# Nanobody design against a DUF3617 family protein

The target is a DUF3617 family protein from Nocardioides immobilis, possibly a single domain of it. The site is mainly a surface of β-strands, where many threonines lie among Glu50, Val59, Glu94 and His111.

Target sequence: MLLANATPASAVTLWTKGFRPTGDVDGAGQIVREGLLGVGCERGNRLTIELTLTQGDAVGSATREFQCDGEPRDAVMVIHATTGLFEEGRAQVEATATERDKDGNVIDTVHKTPTITLQD

Starting nanobody sequence: QVQLVESGGGLVQAGGSLRLSCAVSGRTSNVRTVGWFRQAPGKEREFVAGILLSSGFTYVADSAKGRFTISRDNAKNSVYLQMDSLKPEDTALYYCAASPLFLLRLGSRPSLWSYWGQGTQVTVSS

Predicted starting complex, target first:
């Protein structure tokens, strides 16, 4: 009688949690700091986060890249307004996390579009 | 300083297919998202599909989901809209658009798109 089981290799889920429900807007409305929760990927792979924030006519975007170490972590995105100014209140986020191997091949992508609340 | 040129429009019978092309030129290093909009007579511009040039990740509007596919060829600086199972209600002027922002689902707002082509007409006859 054979044991048929192979233990699956451990995998780091690319983005296990979401966003901090509140982001911090500076007094001038030019900079927003927003927390991403539970991002990570397998050691040796790279993770790129691309994000756009909108609020009425105010718009900004940000990119961050991480060299993964196999551990999920929280990350802060710093978004600078390129059109208009941000203020306290609801804002829309569009973010994509992309995992690539050492050769640049896309392994996985997760896309999230939450609403967050900006606070001064 | 980004130019977009659409091609591939024309007249097609219902149930048929067309492939639209969008050639992107100029300062293309600032372009993060390319998308397609359409506008039927008397209606507002409607987002159809978008693609992030960095990852190839796509989003297709509900009205076109399952029938239209957006793709890219970064070596040729081109983006394509494959339209299958065409219906008379797909008749519209189709525009390619580009943005320095990362836009997929949020891309339904035309004001977020910085560059626009002149449009290519698609006419679907019954």
């Amino acid at each position: 009688m054979l044991l048929a089981n192979a233990t699956p290799a451990s995998a780091v889920t690319l983005w296990t949690k979401g966003f901090r429900p509140t982001g911090d807007v500076d007094g001038a409305g030019q900079i927003v700091r927003e927390g991403l929760l539970g991002v990570g990927c397998e050691r040796g792979n790279r993770l790129t986060i691309e994000l756009t924030l909108t609020q009425g006519d105010a718009v900004g975007s940000a990119t961050r890249e991480f060299q993964c170490d196999g551990e999920p972590r929280d990350a802060v995105m710093v978004i600078h307004a390129t059109t208009g100014l941000f203020e306290e209140g609801r804002a829309q986020v569009e973010a994509t996390a992309t995992e690539r191997d050492k050769d640049g091949n896309v392994i996985d992508t997760v896309h999230k579009t939450p609403t967050i609340t900006l606070q001064d | 300083q980004v130019q977009l040129v659409e091609s591939g429009g024309g007249l097609v019978q219902a149930g048929g297919s067309l492939r639209l092309s969008c050639a992107v030129s100029g300062r293309t290093s600032n372009v993060r998202t390319v998308g397609w909009f359409r506008q039927a007579p008397g209606k507002e511009r409607e987002f159809v599909a978008g693609i992030l040039l960095s990852s190839g990740f796509t989003y297709v509007a509900d009205s076109a989901k399952g029938r239209f596919t957006i793709s890219r060829d970064n070596a040729k600086n081109s983006v394509y809209l494959q339209m299958d199972s065409l219906k008379p209600e797909d008749t519209a002027l189709y525009y390619c658009a580009a943005s320095p922002l990362f836009l997929l689902r949020l891309g339904s707002r035309p004001s977020l798109w910085s560059y626009w082509g002149q449009g290519t007409q698609v006419t679907v006859s019954s």

Numbering runs sequentially along each chain, without an antibody scheme. All structures and outcomes here are computed predictions, and real binding may differ.

The starting nanobody meets the site with CDR2 and CDR3. In CDR3, the backbone of Phe102 hydrogen-bonds to target Thr52, and that of residues 104 to 106 to target Glu94. Each mutant is built on and compared with the template, the best design up to that point.

## F102L

With F102L in CDR3, the modelled interface deteriorates. Binder Phe102 lies against target Glu50, Leu51 and Ser61. Leucine keeps the Thr52 backbone bond and the Glu50 contact, but otherwise turns toward Glu94, Ala95 and Thr96. Elsewhere, binder Arg32 gains a salt bridge to Glu50, while binder Leu112 leaves target Thr54. A flat ring may cover this patch better than a smaller, branched side chain.

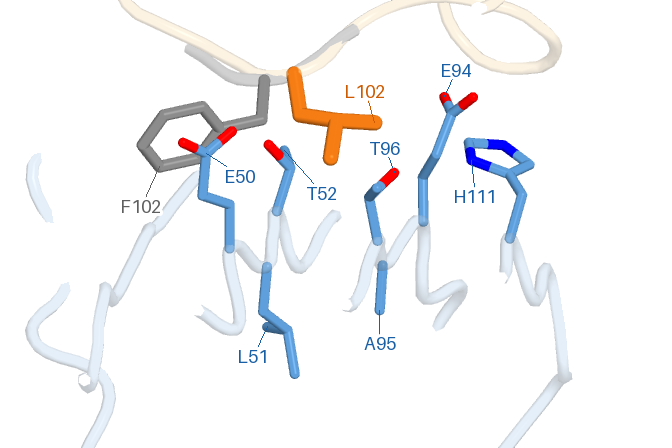
F102L near target Glu50, Leu51 and Thr96, with the old side chain gray, the new one orange and target residues blue. Dashes in these pictures mark polar contacts in a single prediction; the description keeps to bonds found in a majority of the models.

## S54N and L106I

The modelled interface deteriorates under S54N in CDR2 and L106I in CDR3, and the mutant cannot be placed reliably. In the template, binder Ser54 hydrogen-bonds to target Glu50 and, through its backbone, to Arg100, while binder Leu106 rests on target Gln92 and Glu94. Asparagine may be too long for the serine's bond, or isoleucine's branch may crowd the backbone; either change could be responsible.

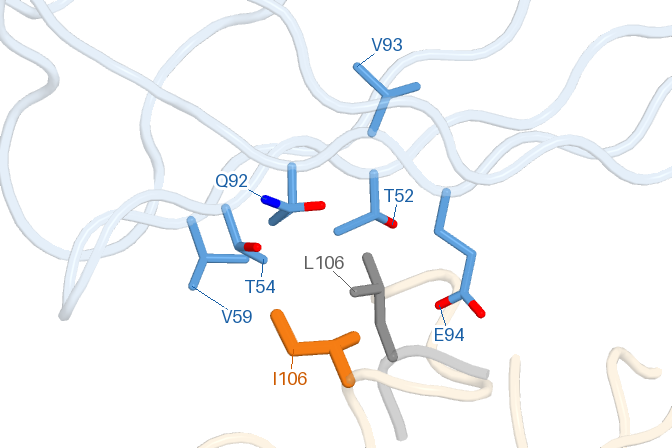
L106I beside target Gln92, Val93 and Glu94.

## L52N

L52N in CDR2 makes the modelled interface deteriorate sharply, leaving no dependable binding position. Binder Leu52 sits against target Thr96. Threonine offers a methyl group as well as a hydroxyl, so the likely cost is replacing a nonpolar contact with an amide that needs hydrogen-bond partners.

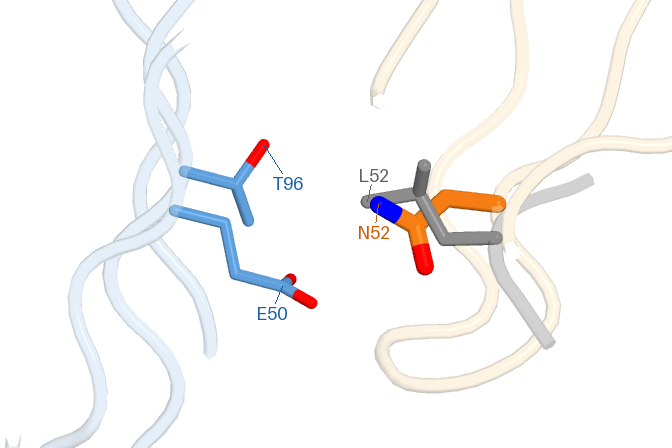
L52N with target Glu50 and Thr96.

## S29F and L106Y

Combining S29F in CDR1 with L106Y improves the modelled interface, and this mutant becomes the template. Binder position 29 has no consistent target contact before or after. Tyr106 keeps the leucine's contacts with target Gln92 and Glu94, extends to Val93 and Thr113, and hydrogen-bonds to the Thr113 backbone. Binder Arg109 also gains a salt bridge to target Asp57, while binder Leu112 leaves target Thr54. The tyrosine's wider reach is a plausible explanation, although the changes are not tested separately.

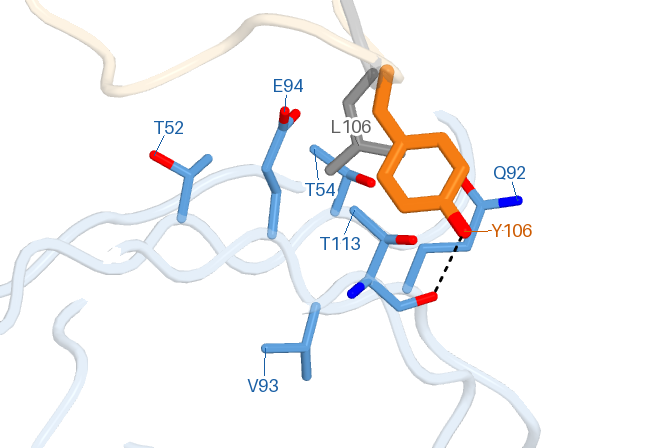
L106Y with target Gln92, Val93, Glu94 and Thr113.

## L52P and L104M

When L52P is paired with L104M in CDR3, the modelled interface deteriorates badly and no arrangement is convincing. In the template, binder Leu52 touches target Thr96, and binder Leu104 lies against target His111 with its backbone bonded to Glu94. Proline is shorter than leucine and restricts the backbone, which could disturb CDR2. The methionine's share is unknown.

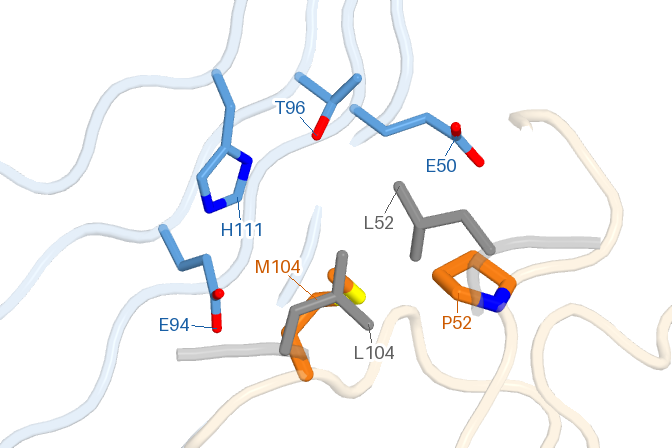
L52P and L104M near target Glu94, Thr96 and His111.

## R105P

A large deterioration of the modelled interface follows R105P in CDR3, with the mutant's placement uncertain. In the template, binder Arg105 both touches and hydrogen-bonds to target Thr113, and its backbone bonds to Glu94. Proline lacks a backbone NH and a long polar side chain, so it probably undermines both interactions.

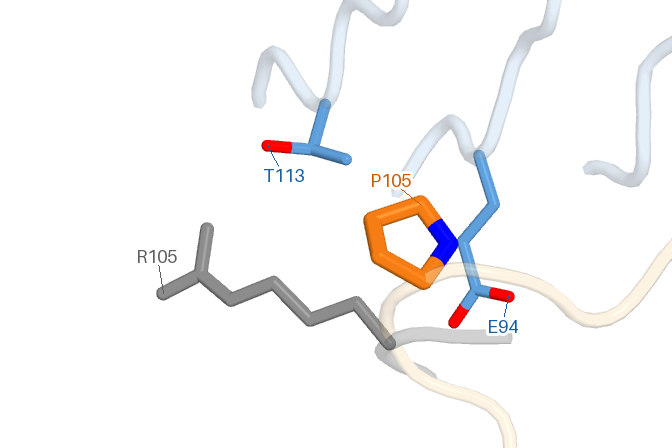
R105P beside target Glu94 and Thr113.

## S55K and Y106F

With S55K in CDR2 and Y106F, the modelled interface deteriorates severely, and no trustworthy complex emerges. Binder Ser55 sits against target Thr98, where a long, charged lysine may not fit. Phenylalanine keeps the ring of binder Tyr106 but drops the hydroxyl, its likely link to the target Thr113 backbone. The two effects cannot be separated.

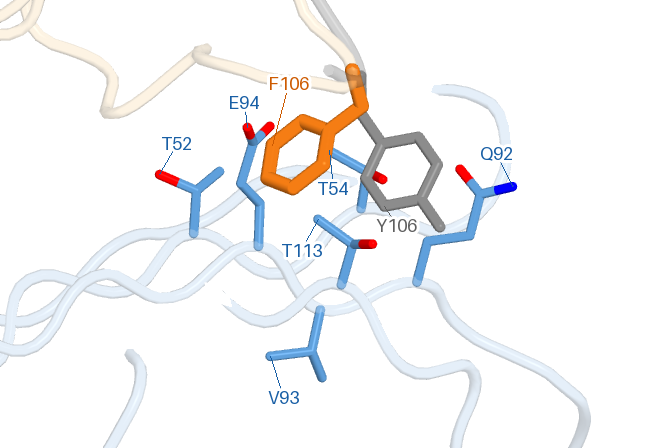
Y106F near target Gln92, Glu94 and Thr113, with the mutant laid onto the template's pose.

## L104F and Y106L

The modelled interface deteriorates greatly with L104F and Y106L. Binder Phe104 keeps the Glu94 backbone bond and the His111 contact, and also leans on target Glu94 and Thr113. Leu106 stays bonded to Glu94 and touches target Thr54, but gives up Gln92, Val93 and Thr113. The salt bridge from binder Arg109 to target Asp57 disappears. Undoing the tyrosine may explain part of the loss, and the ring at 104 could also crowd its neighbours.

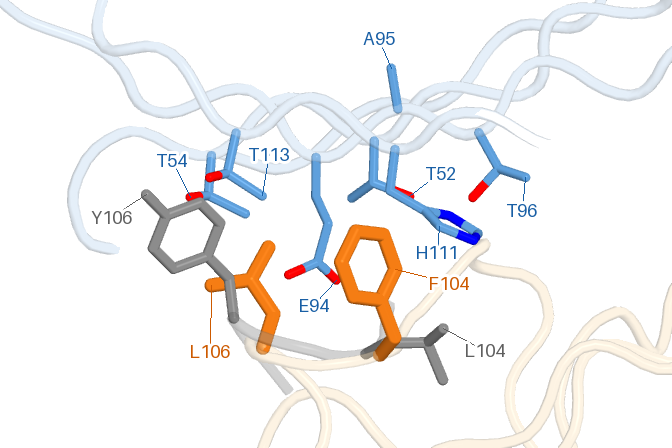
L104F and Y106L among target Thr54, Glu94, His111 and Thr113.

## F57L and S108G

F57L in CDR2 and S108G in CDR3 together improve the modelled interface, and both pass into the template. Binder Phe57 touches target His111, whereas leucine reaches Thr96 as well. Position 108 has no lasting target contact as either residue. Leucine may fit more snugly, or glycine may relax the loop. Binder Tyr106 loses its Val93 contact and its Thr113 backbone bond, suggesting that neither is essential.

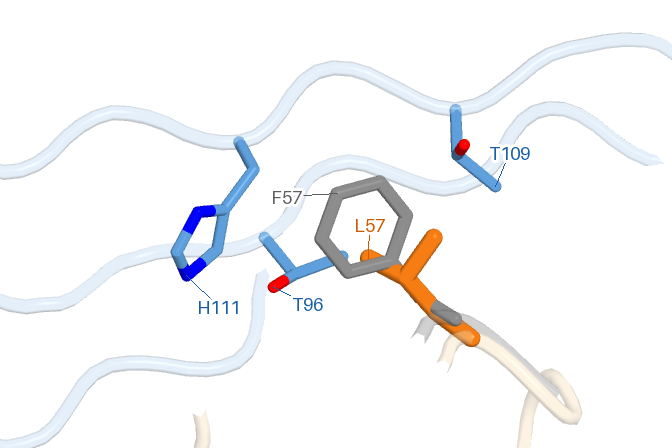
F57L with target Thr96, Thr109 and His111.

## S54F and S55I

Under S54F and S55I the modelled interface deteriorates steeply, and the nanobody finds no well-defined position. The template's serines lie against target Glu50, Arg100 and Thr98. Phenylalanine cannot replace the hydroxyl bond from Ser54 to Glu50, and both changes add nonpolar bulk to a polar patch. Either could push CDR2 away.

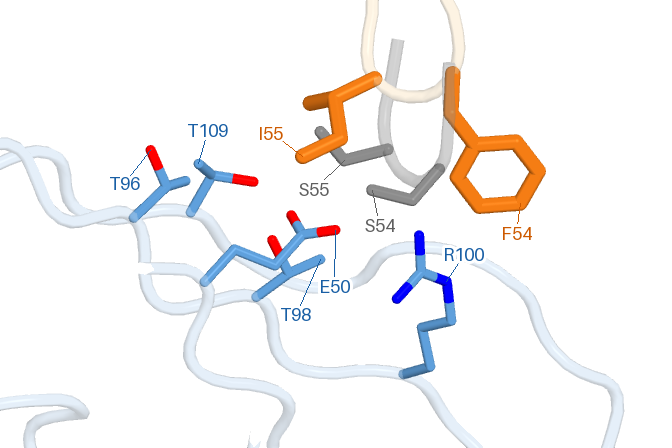
S54F and S55I near target Glu50, Thr98 and Arg100.

## L104D

L104D brings a major deterioration of the modelled interface. Binder Leu104 contacts target His111 and Glu94, but the aspartate ends up against Thr13 as the whole nanobody shifts. Binder Leu52 and Leu57 leave target Thr96, and Ser55 leaves Thr98. A carboxylate probably sits poorly next to the acidic Glu94, and it offers His111 less nonpolar surface.

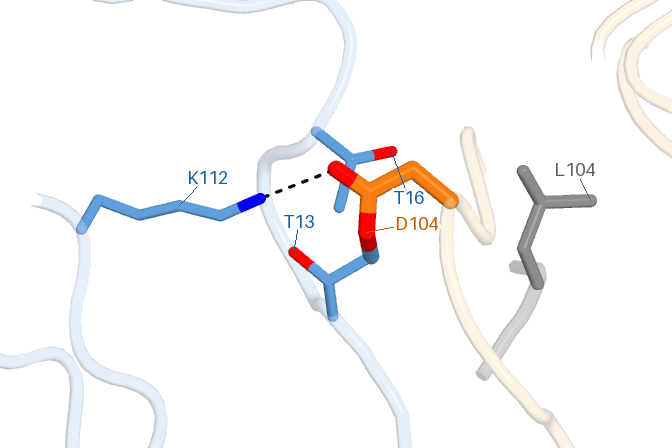
L104D near target Thr13, Thr16 and Lys112, with the template laid onto the mutant's pose.

## L101Y

The modelled interface improves with L101Y in CDR3, which joins the template. Binder Tyr101 retains the leucine's contacts with target Thr52 and Val59 and adds hydrogen bonds to Thr82 and Thr83 in a nearby loop. The ring appears to preserve the nonpolar fit while carrying a hydroxyl out to partners that leucine cannot use.

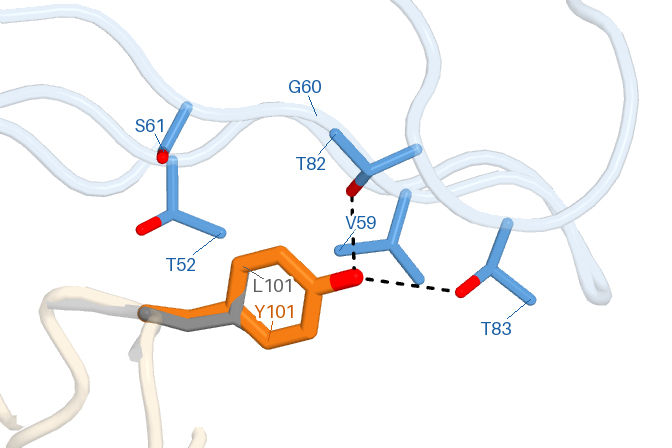
L101Y with target Thr52, Val59, Thr82 and Thr83.

## S55W and F102M

Introducing S55W with F102M makes the modelled interface deteriorate heavily. Binder Trp55 touches target Thr96 and Thr109 in place of Thr98. Met102, like leucine earlier, trades target Leu51 and Ser61 for Glu94, Ala95 and Thr96. Binder Ser54 loses its bonds to Glu50 and Arg100, and binder Leu52 leaves Thr96. Binder Arg32 pairs with Glu50 and Tyr106 recovers its Val93 contact and Thr113 bond, but these do not compensate. Either change could be displacing CDR2.

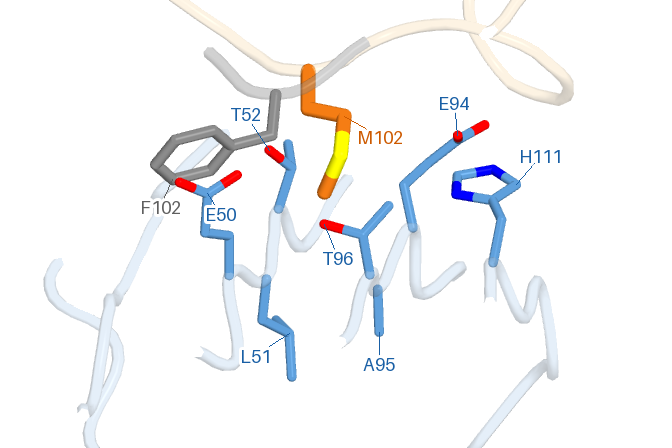
F102M among target Glu50, Leu51, Glu94 and Thr96.

## F102Q

With F102Q, the modelled interface deteriorates markedly. Binder Gln102 keeps the Thr52 bond, hydrogen-bonds to target Thr96 and the backbones of Glu50 and Glu94, and touches His111, but abandons Leu51 and Ser61. The nanobody shifts, and binder Leu52 and Ser54 lose their partners. Binder Tyr106 regains Val93 and the Thr113 bond, and Arg109 settles against target Gly56. The new polar bonds seem a poor exchange for the ring's fit and the CDR2 contacts.

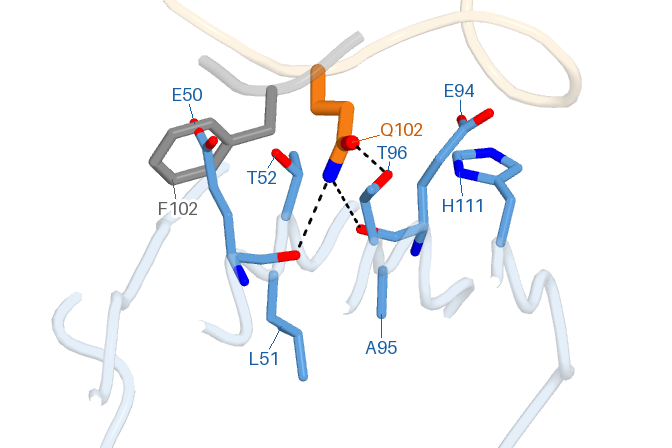
F102Q with target Glu50, Thr52, Glu94 and Thr96.

## F102Y

The modelled interface deteriorates with F102Y. Binder Tyr102 keeps the phenylalanine's contacts with target Glu50, Leu51, Thr52 and Ser61, and adds a hydrogen bond to Thr63. The contacts do not explain the loss, though partly burying a hydroxyl may cost more than the bond returns.

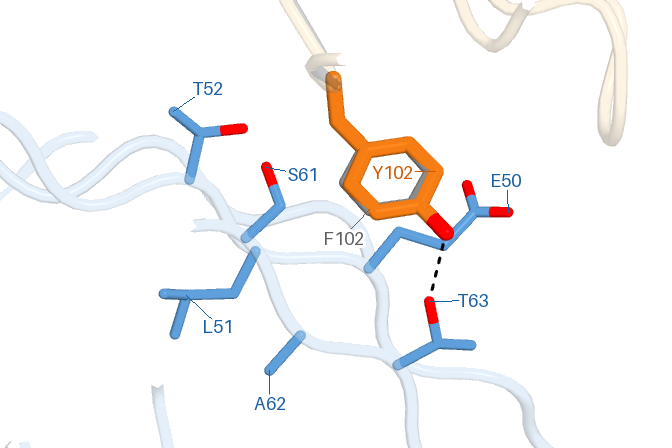
F102Y beside target Glu50, Ser61 and Thr63.

## The final design

The best design is the L101Y mutant, which carries S29F, F57L, L101Y, L106Y and S108G. Its modelled interface is greatly improved over the start and is predicted with confidence.

Final sequence: QVQLVESGGGLVQAGGSLRLSCAVSGRTFNVRTVGWFRQAPGKEREFVAGILLSSGLTYVADSAKGRFTISRDNAKNSVYLQMDSLKPEDTALYYCAASPYFLLRYGGRPSLWSYWGQGTQVTVSS

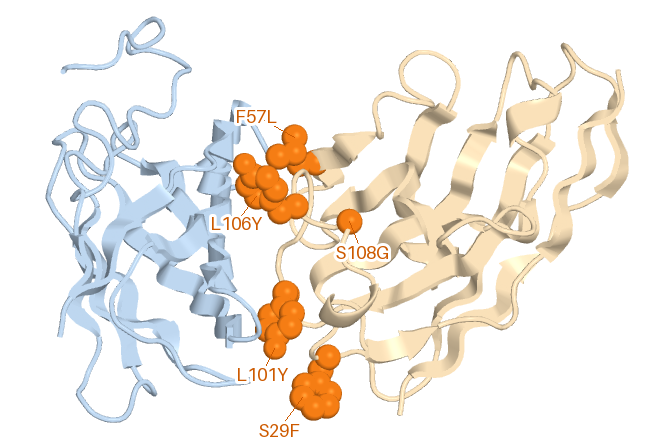
The final complex, with the target pale blue, the nanobody pale orange and side chains that differ from the start as orange spheres.

## What this target wants

The predictions favor a CDR3 whose backbone bonds to target Thr52 and Glu94, with aromatic side chains at binder positions 101, 102 and 106. Tyrosine at 101, reaching target Thr82 and Thr83, is the only gain traced to a single change. At 102, phenylalanine over target Glu50, Leu51 and Ser61 outperforms leucine, glutamine and even tyrosine. They also favor leucine at 104 against target His111, arginine at 105 against Thr113, and tyrosine at 106 across Gln92, Glu94 and Thr113.

In CDR2, the favored pattern is leucines at 52 and 57 on target Thr96, with small serines at 54 and 55 facing Glu50, Arg100 and Thr98. Support for positions 54, 55, 57 and 106 comes only from paired changes.

The predictions argue against asparagine at 52, aspartate at 104, proline at 105 and, less directly, larger residues at 54 and 55. An added hydrogen bond looks most useful when it preserves the existing fit, and even then it does not guarantee a better modelled interface.